Scientist: The target is a MerR family transcriptional regulator from Alphaproteobacteria: MPHRTVTTARAAEIVGVGYEGLRSYLKRGLGGRAGMLPGFHKPGTDIHDDPNPRAKWKRFSVPDLCLFRMAKLLIDAGFTFEAANSVVSQQDLWSAFAHDRKPVPRLMAIWPPYGNHIIYEPDQMELLKKALEEAPEIVTLINLGEVHAHVLAALGSEGSPRADAEQSAA

The starting design is a 73-residue minibinder: MSLTELIAKKLRKFRKRNPELFEYLAEKILKAYEEGRSLTITIITGGGGSDVTLPANKETAEALKEVLEEEEE

Predicted complex (target, then binder):
């Protein structure tokens, strides 16, 4: 089934923050381009320029939700908003989540100064080993496959309008 | 109940999910501890919010040795 976009309220539920919490992240510029469909806004355009932008303008795709979920998990783990935002604003991370396919068991390592990262698959352990030869004193590992699986499970693989209509008729 | 037992419990869950990564990280943490180097590894899961922080200290080293010995059986 093709996936779809969700509103801010549904996004907050999926990410695991309150509605006002997600709005605060968005006001502070989480993800730089969060809340936009890919290719919809120019880089650096604030989606909140519209006087009443909420329901009309904010569509959140699977990769958006994954990035928000990652930021929430990092902040809960003690990262500052700025550090978490630096991590989730990486283009290759967005691309790792840009598919509607089943979650793949990708892993991510990050270390200070945040922007430093590597994304690898389990059979690519040599990439992690090489990255960690730099001997960072603090390393954080995130299971991207689990983040992806969390978001996909919340959206449901059969959340199509037809499936919903059948459930309602029952 | 002890800190070491709590760490070992989390490590067993991590090992079950990713045994090759577990072995690599265990070796790296133990080496750092033995050499007196600073190293802290945090593992964040995507679905539950149960992170684990593993500094290269005595309690973590003891937990890692315990969990690694179980693997040999």
């Amino acid at each position: 089934m093709p996936h779809r976009t969700v509103t801010t309220a549904r996004a907050a539920e999926i990410v695991g923050v309150g509605y006002e919490g997600l709005r605060s992240y968005l006001k502070r510029g989480l993800g730089g381009r969060a809340g936009m469909l890919p290719g919809f806004h120019k880089p650096g355009t604030d989606i909140h320029d519209d006087p009443n932008p909420r329901a009309k303008w904010k569509r959140f795709s699977v990769p958006d939700l994954c990035l928000f979920r990652m930021a929430k998990l990092l902040i809960d783990a003690g990262f500052t908003f700025e550090a978490a935002n630096s991590v989730v604003s990486q283009q290759d991370l967005w691309s790792a989540f840009a598919h509607d396919r089943k979650p793949v068991p990708r892993l991510m390592a990050i270390w200070p100064p945040y922007g430093n990262h590597i994304i690898y698959e389990p059979d690519q352990m040599e990439l992690l080993k090489k990255a960690l030869e730099e001997a960072p004193e603090i390393v954080t590992l995130i299971n991207l496959g689990e983040v992806h699986a969390h978001v996909l499970a919340a959206l449901g693989s059969e959340g199509s309008p037809r499936a919903d209509a059948e459930q309602s008729a029952a | 109940m002890s800190l070491t037992e709590l760490i070992a419990k989390k490590l067993r869950k991590f090992r079950k999910r990713n045994p090759e990564l577990f072995e690599y990280l265990a070796e790296k943490i133990l080496k750092a501890y033995e050499e007196g180097r600073s190293l802290t590894i945090t593992i964040i899961t995507g679905g539950g919010g149960s992170d684990v922080t593993l500094p290269a200290n005595k309690e973590t080293a003891e937990a890692l040795k315990e969990v690694l010995e179980e693997e040999e059986e």

Where do they meet?

Colleague: The binder's first strand, T40 to I44, pairs backbone to backbone with target residues E137 to N143. Its second helix lies against the target's M125, L128, K129, L132 and L141. Every structure and binding effect here is a computational prediction, not a measurement.

Scientist: Binder K28 touches target L132 and hydrogen-bonds to its backbone. On the strand, T42 meets target T140, and I44 nestles among target L73, L74, T140 and I142. Is the effect of K28Y/T42S/I44W on affinity positive, negative or null?

Colleague: Strongly negative, in the prediction. No reliable pose emerges. Tryptophan may be too bulky for that pocket, but any of the swaps could contribute.

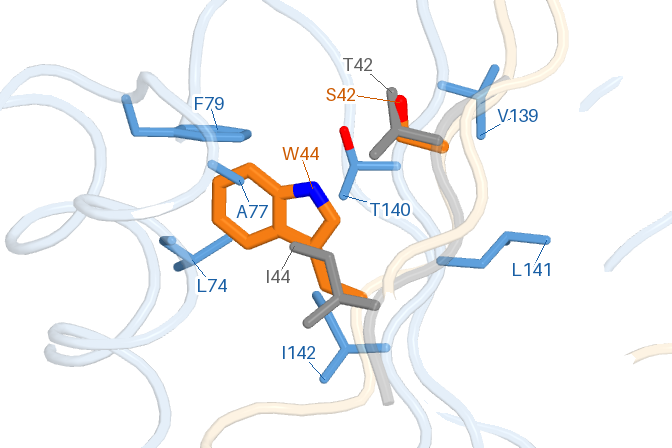
I44W and T42S laid onto the starting pose near target L74, A77, T140 and I142, with old side chains gray, new ones orange and target residues blue. These views use one predicted model apiece and draw its polar contacts as dashes; some don't hold up in repeat predictions, and the text doesn't count them.

Scientist: Binder loop residue L39 grazes target P136 and E137. Is K28I/L39R, which also replaces the lysine against target L132, likely to hurt the interaction?

Colleague: Yes, it is predicted to. I28 touches target L132 and E133, while R39 meets target E137 and hydrogen-bonds to the L132 backbone. These contacts don't explain the loss.

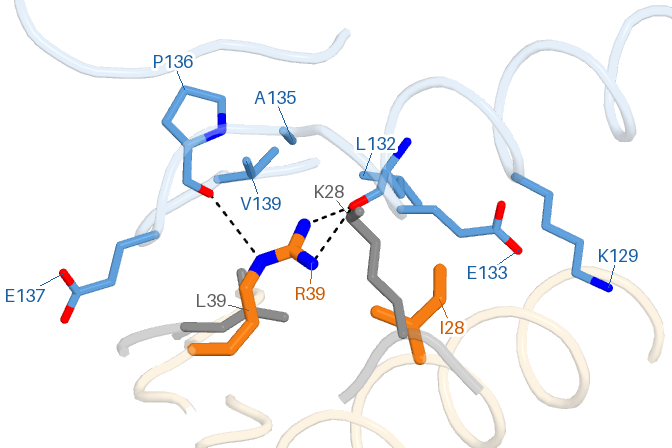
L39R and K28I near target L132, E133 and E137.

Scientist: Suppose L39R/I43V is introduced, pairing that loop swap with a shorter strand residue against target L141. What happens to binding?

Colleague: It is expected to weaken. V43 still reaches L141 and R39 again bonds to target L132, but the binder's L21 and Y24 lose target M125. Both arginine mutants lose, making L39R a suspect, though neither isolates it.

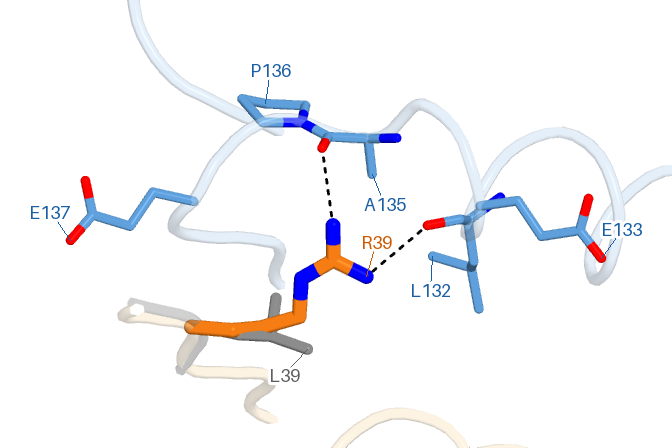
L39R near target L132, P136 and E137.

Scientist: Binder K28 rests on target L132. In the loops, S38 touches target E137, and T45 skims target L73 and E146. True or false: K28I/S38P/T45Q outperforms the starting design.

Colleague: True, as modelled, and it becomes the current lead. I28 lies against target K129 and L132, while P38 and Q45 keep their predecessors' contacts. Binder L21 shifts to target L107, Y24 bonds to target E126, and E27 pairs with target K129. Isoleucine may suit the nonpolar surface and proline may stiffen the loop, but their contributions can't be separated.

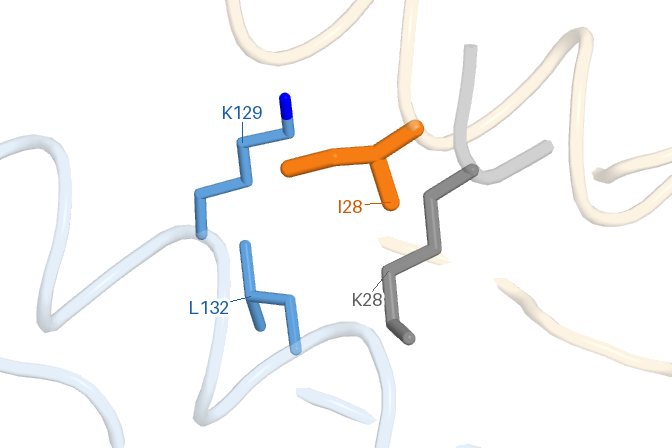
K28I beside target K129 and L132.

Scientist: Binder L21 now touches target L107, T42 pairs with the target strand, and loop residue D51 brushes target A77. Say we engineer in L21K/T42F/D51Q. Gain, loss or no real change?

Colleague: A large predicted loss. K21 and Q51 keep those neighbours, and F42 adds contacts with target I138 and T140. However, binder I43 loses target L141, and I44 loses target A77. Disturbed strand packing or a charge beside L107 could be responsible.

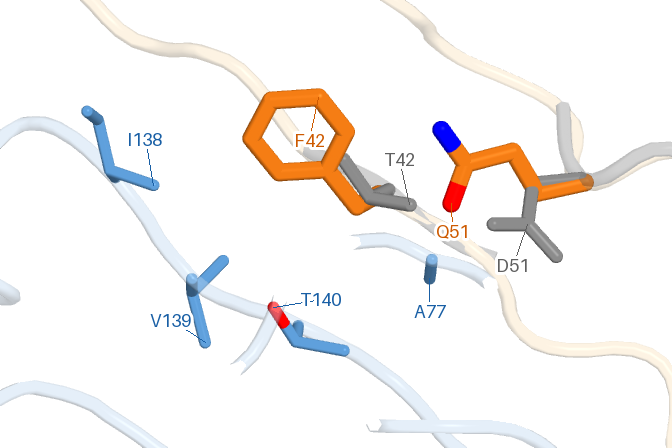
T42F and D51Q near target A77, I138 and T140.

Scientist: L21Q/L39P/I41E changes the helix contact with target L107, the loop grazing target P136, and a strand contact with target L141. Is the effect positive, negative or null?

Colleague: The computed effect is sharply negative, with no dependable pose. Glutamate plausibly puts a charge against a hydrophobic surface, and proline might distort the approach to the strand.

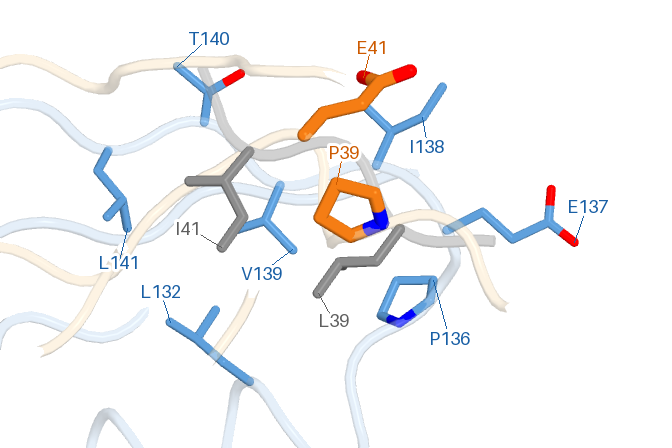
I41E and L39P laid onto the current lead's pose near target L132, E137, V139 and L141.

Scientist: On the binder's second helix, K31 forms a salt bridge with target E133, which binder loop residue R37 also touches. Is K31R/R37A likely to hurt?

Colleague: Yes, the predicted damage is large. R31 hardly reaches E133, A37 has no lasting contact, and binder Y24 loses its bond to target E126. Weaker charge pairing around E133 may contribute.

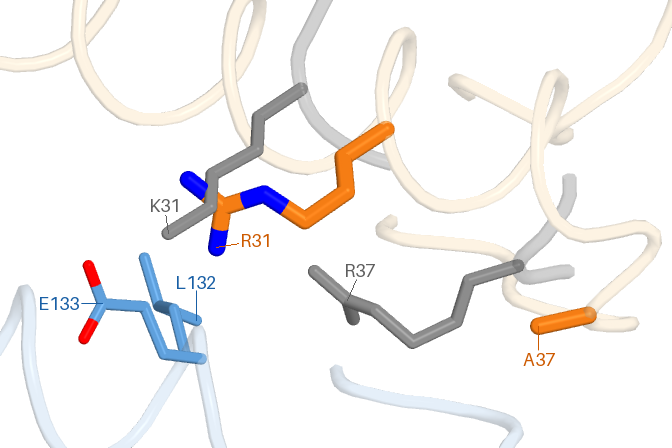
K31R and R37A near target L132 and E133.

Scientist: Binder Y24 lies on target M125 and K129 and bonds to E126, while binder I28 covers target K129 and L132. Suppose we introduce Y24T/I28K. What happens?

Colleague: Modelled binding weakens. T24 still touches M125 and K129 but lacks the hydrogen bond, and K28 adds a salt bridge to target E133. That bridge may not repay the loss of larger nonpolar surfaces on the helix.

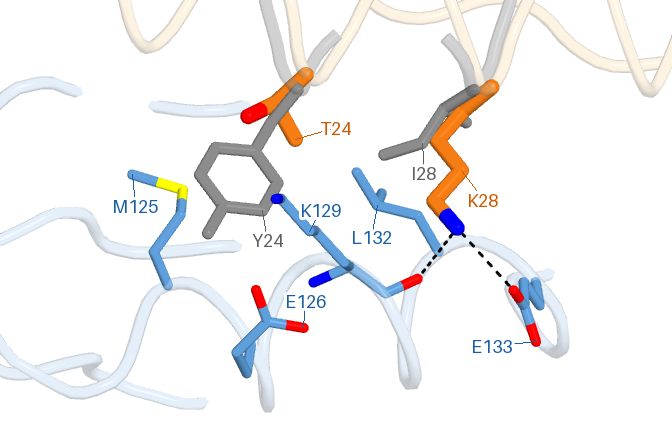
I28K and Y24T near target M125, K129, L132 and E133.

Scientist: Binder I41 sits on target L141, I44 fills the pocket by target L73, L74 and I142, and D51 grazes target A77. True or false: I41Y/I44Y/D51A beats the current lead.

Colleague: False, it is predicted to fall far short, and its pose is uncertain. As with tryptophan, an aromatic ring at binder position 44 may not fit, though neither ring appears as a lone swap.

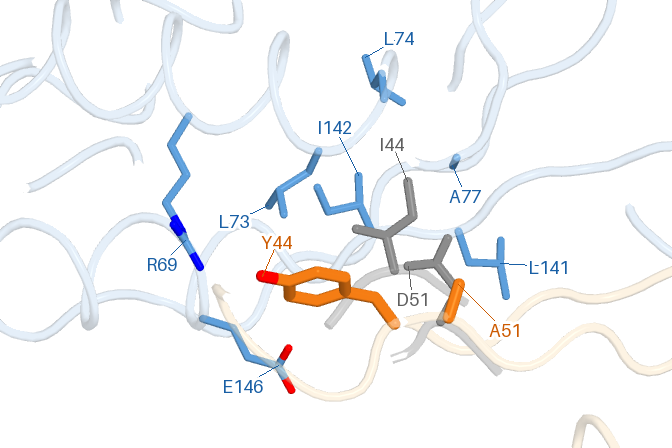
I44Y and D51A laid onto the current lead's pose near target L73, L74, A77 and I142.

Scientist: R17, on the binder's first helix, now only brushes target E146. Binder T40 pairs with target E137 and V139, and loop residue G47 skims target R69, E146 and H150. Say we make R17E/T40K/G47Y. Gain, loss or no real change?

Colleague: A computed loss. K40 keeps the backbone pairing, and Y47 touches E146 and bonds to R69 through its backbone. E17 has no stable contact, and reversing a charge near acidic E146 may be unfavorable.

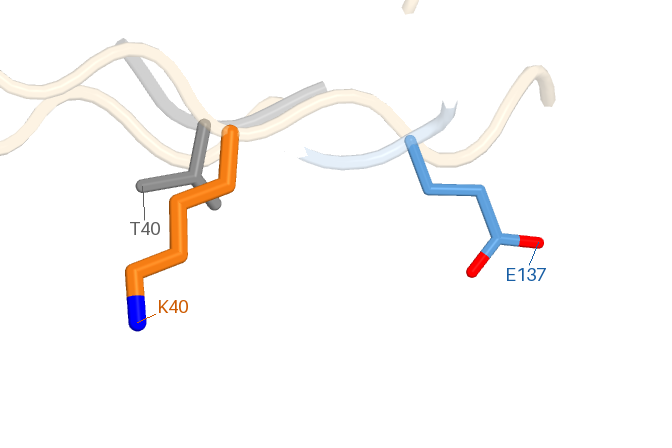
T40K beside target E137.

Scientist: Y24L/E73Q replaces the tyrosine touching target M125, E126 and K129, plus the binder's last residue, which has no stable contact. Positive, negative or null?

Colleague: Positive, by prediction, so this becomes the current lead. L24 keeps M125 and K129 without the E126 bond, and Q73 stays off the interface. Binder I28 gains target E133 and I41 gains target L132, although K31 loses its salt bridge. Leucine may let the helix settle more snugly, but E73Q could also matter.

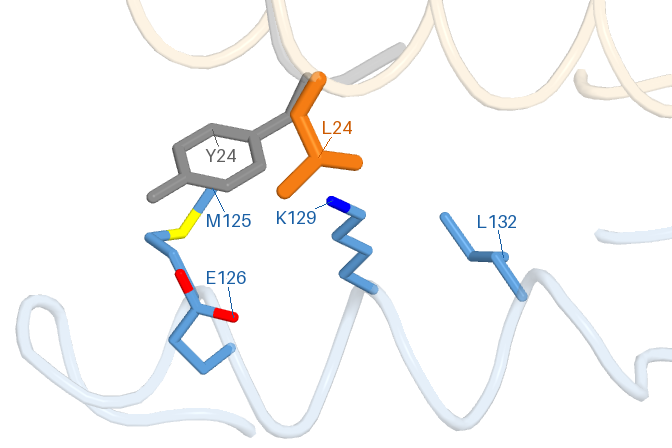
Y24L near target M125, E126, K129 and L132.

Scientist: Binder L21 still touches target L107, and G47 skims target R69, E146 and H150. Is L21F/G47Q likely to hurt?

Colleague: Yes, weaker binding is expected. F21 reaches target L107 and L141, and the Q47 backbone bonds to R69. But binder L24, L25 and I28 lose target M125, L141 and E133 respectively, suggesting that the ring displaces its neighbours.

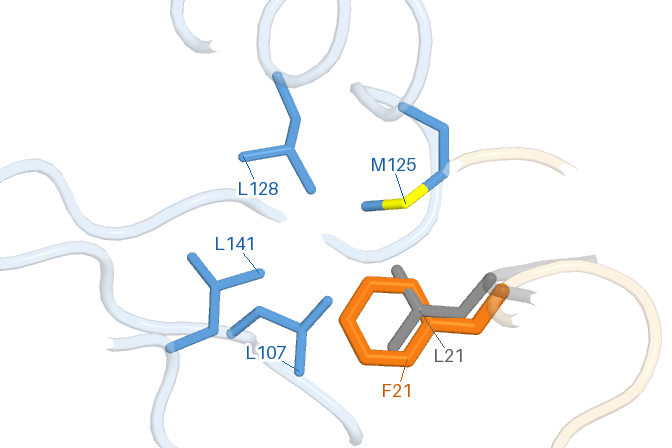
L21F among target L107, M125, L128 and L141.

Scientist: Binder L24 lies on target M125 and K129, and P38 on target E137. Suppose L24Y/P38S restores the original residues. What happens?

Colleague: Predicted binding weakens. S38 keeps E137, Y24 regains its bond to target E126, and binder K31 recovers its salt bridge. Yet I28 loses target E133 and I41 loses target L132. Close packing seems to outweigh those polar links here.

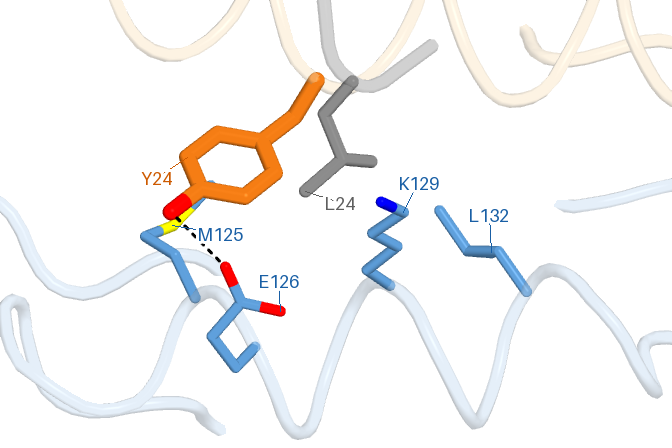
L24Y near target M125, E126, K129 and L132.

Scientist: Binder I28 touches target L132 and E133, T42 pairs with target V139 and L141, and loop residue N57 has no lasting contact. True or false: I28K/T42S/N57S outperforms the current lead.

Colleague: False, it is modelled as much weaker. K28 forms a salt bridge with E133, S42 keeps the pairing and touches target T140, and S57 stays clear. Binder positions 28 and 41 both lose L132, though L24 picks it up. Poorer packing there, or serine's weaker preference for strands, may be the cost.

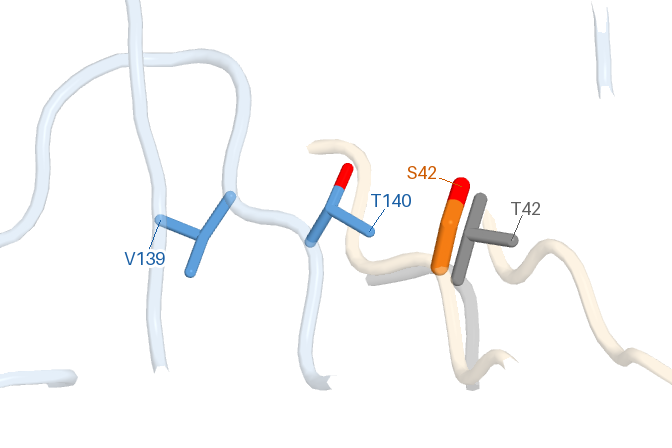
T42S beside target V139 and T140.

Scientist: Binder helix residue L25 rests on target L141, and the backbone of loop residue G46 bonds to target R69 and E146. Say we engineer in L25F/G46S. Gain, loss or no real change?

Colleague: A large computed loss. F25 reaches target L132 as well as L141, and S46 bonds to R69 and E146 and touches target V147. Meanwhile binder I43 loses L141, and I44 loses target L74. The extra bulk may push the strand out of place.

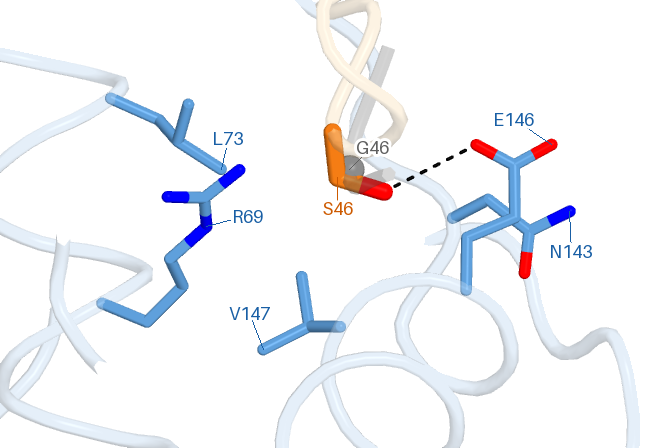
G46S near target R69, E146 and V147.

Scientist: Which design comes out best overall?

Colleague: The one carrying Y24L/K28I/S38P/T45Q/E73Q, with a confidently modelled interface and better predicted binding than the start: MSLTELIAKKLRKFRKRNPELFELLAEIILKAYEEGRPLTITIIQGGGGSDVTLPANKETAEALKEVLEEEEQ

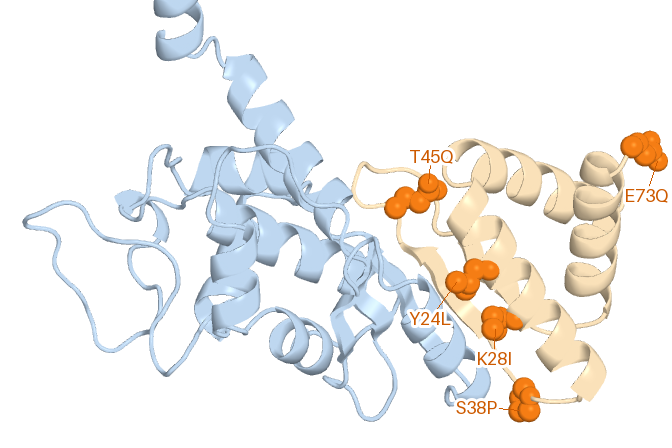
The whole final complex, with the target pale blue, the binder pale orange and side chains that differ from the start as orange spheres.

Scientist: What does this target want from a binder?

Colleague: The predictions favor a strand whose backbone, at binder positions 40, 42 and 44, pairs with target E137, V139 and L141. They favor medium-sized aliphatic side chains around it: binder I44 in the pocket by target L73, L74 and I142, and binder L25, I41 and I43 around target L141. On the helix, they favor leucine at 21 against target L107, leucine at 24 against target M125, and isoleucine at 28 against target L132.

At the edges, the best design keeps P38 and G46, with salt bridges from R17 to target E146 and from E27 to target K129. The predictions disfavor mutants with added aromatic bulk in the core, charges at binder positions 21, 28 or 41, or arginine at 39. Because the swaps come in groups, these preferences are inferences, but new contacts repeatedly fail to pay when existing packing is lost.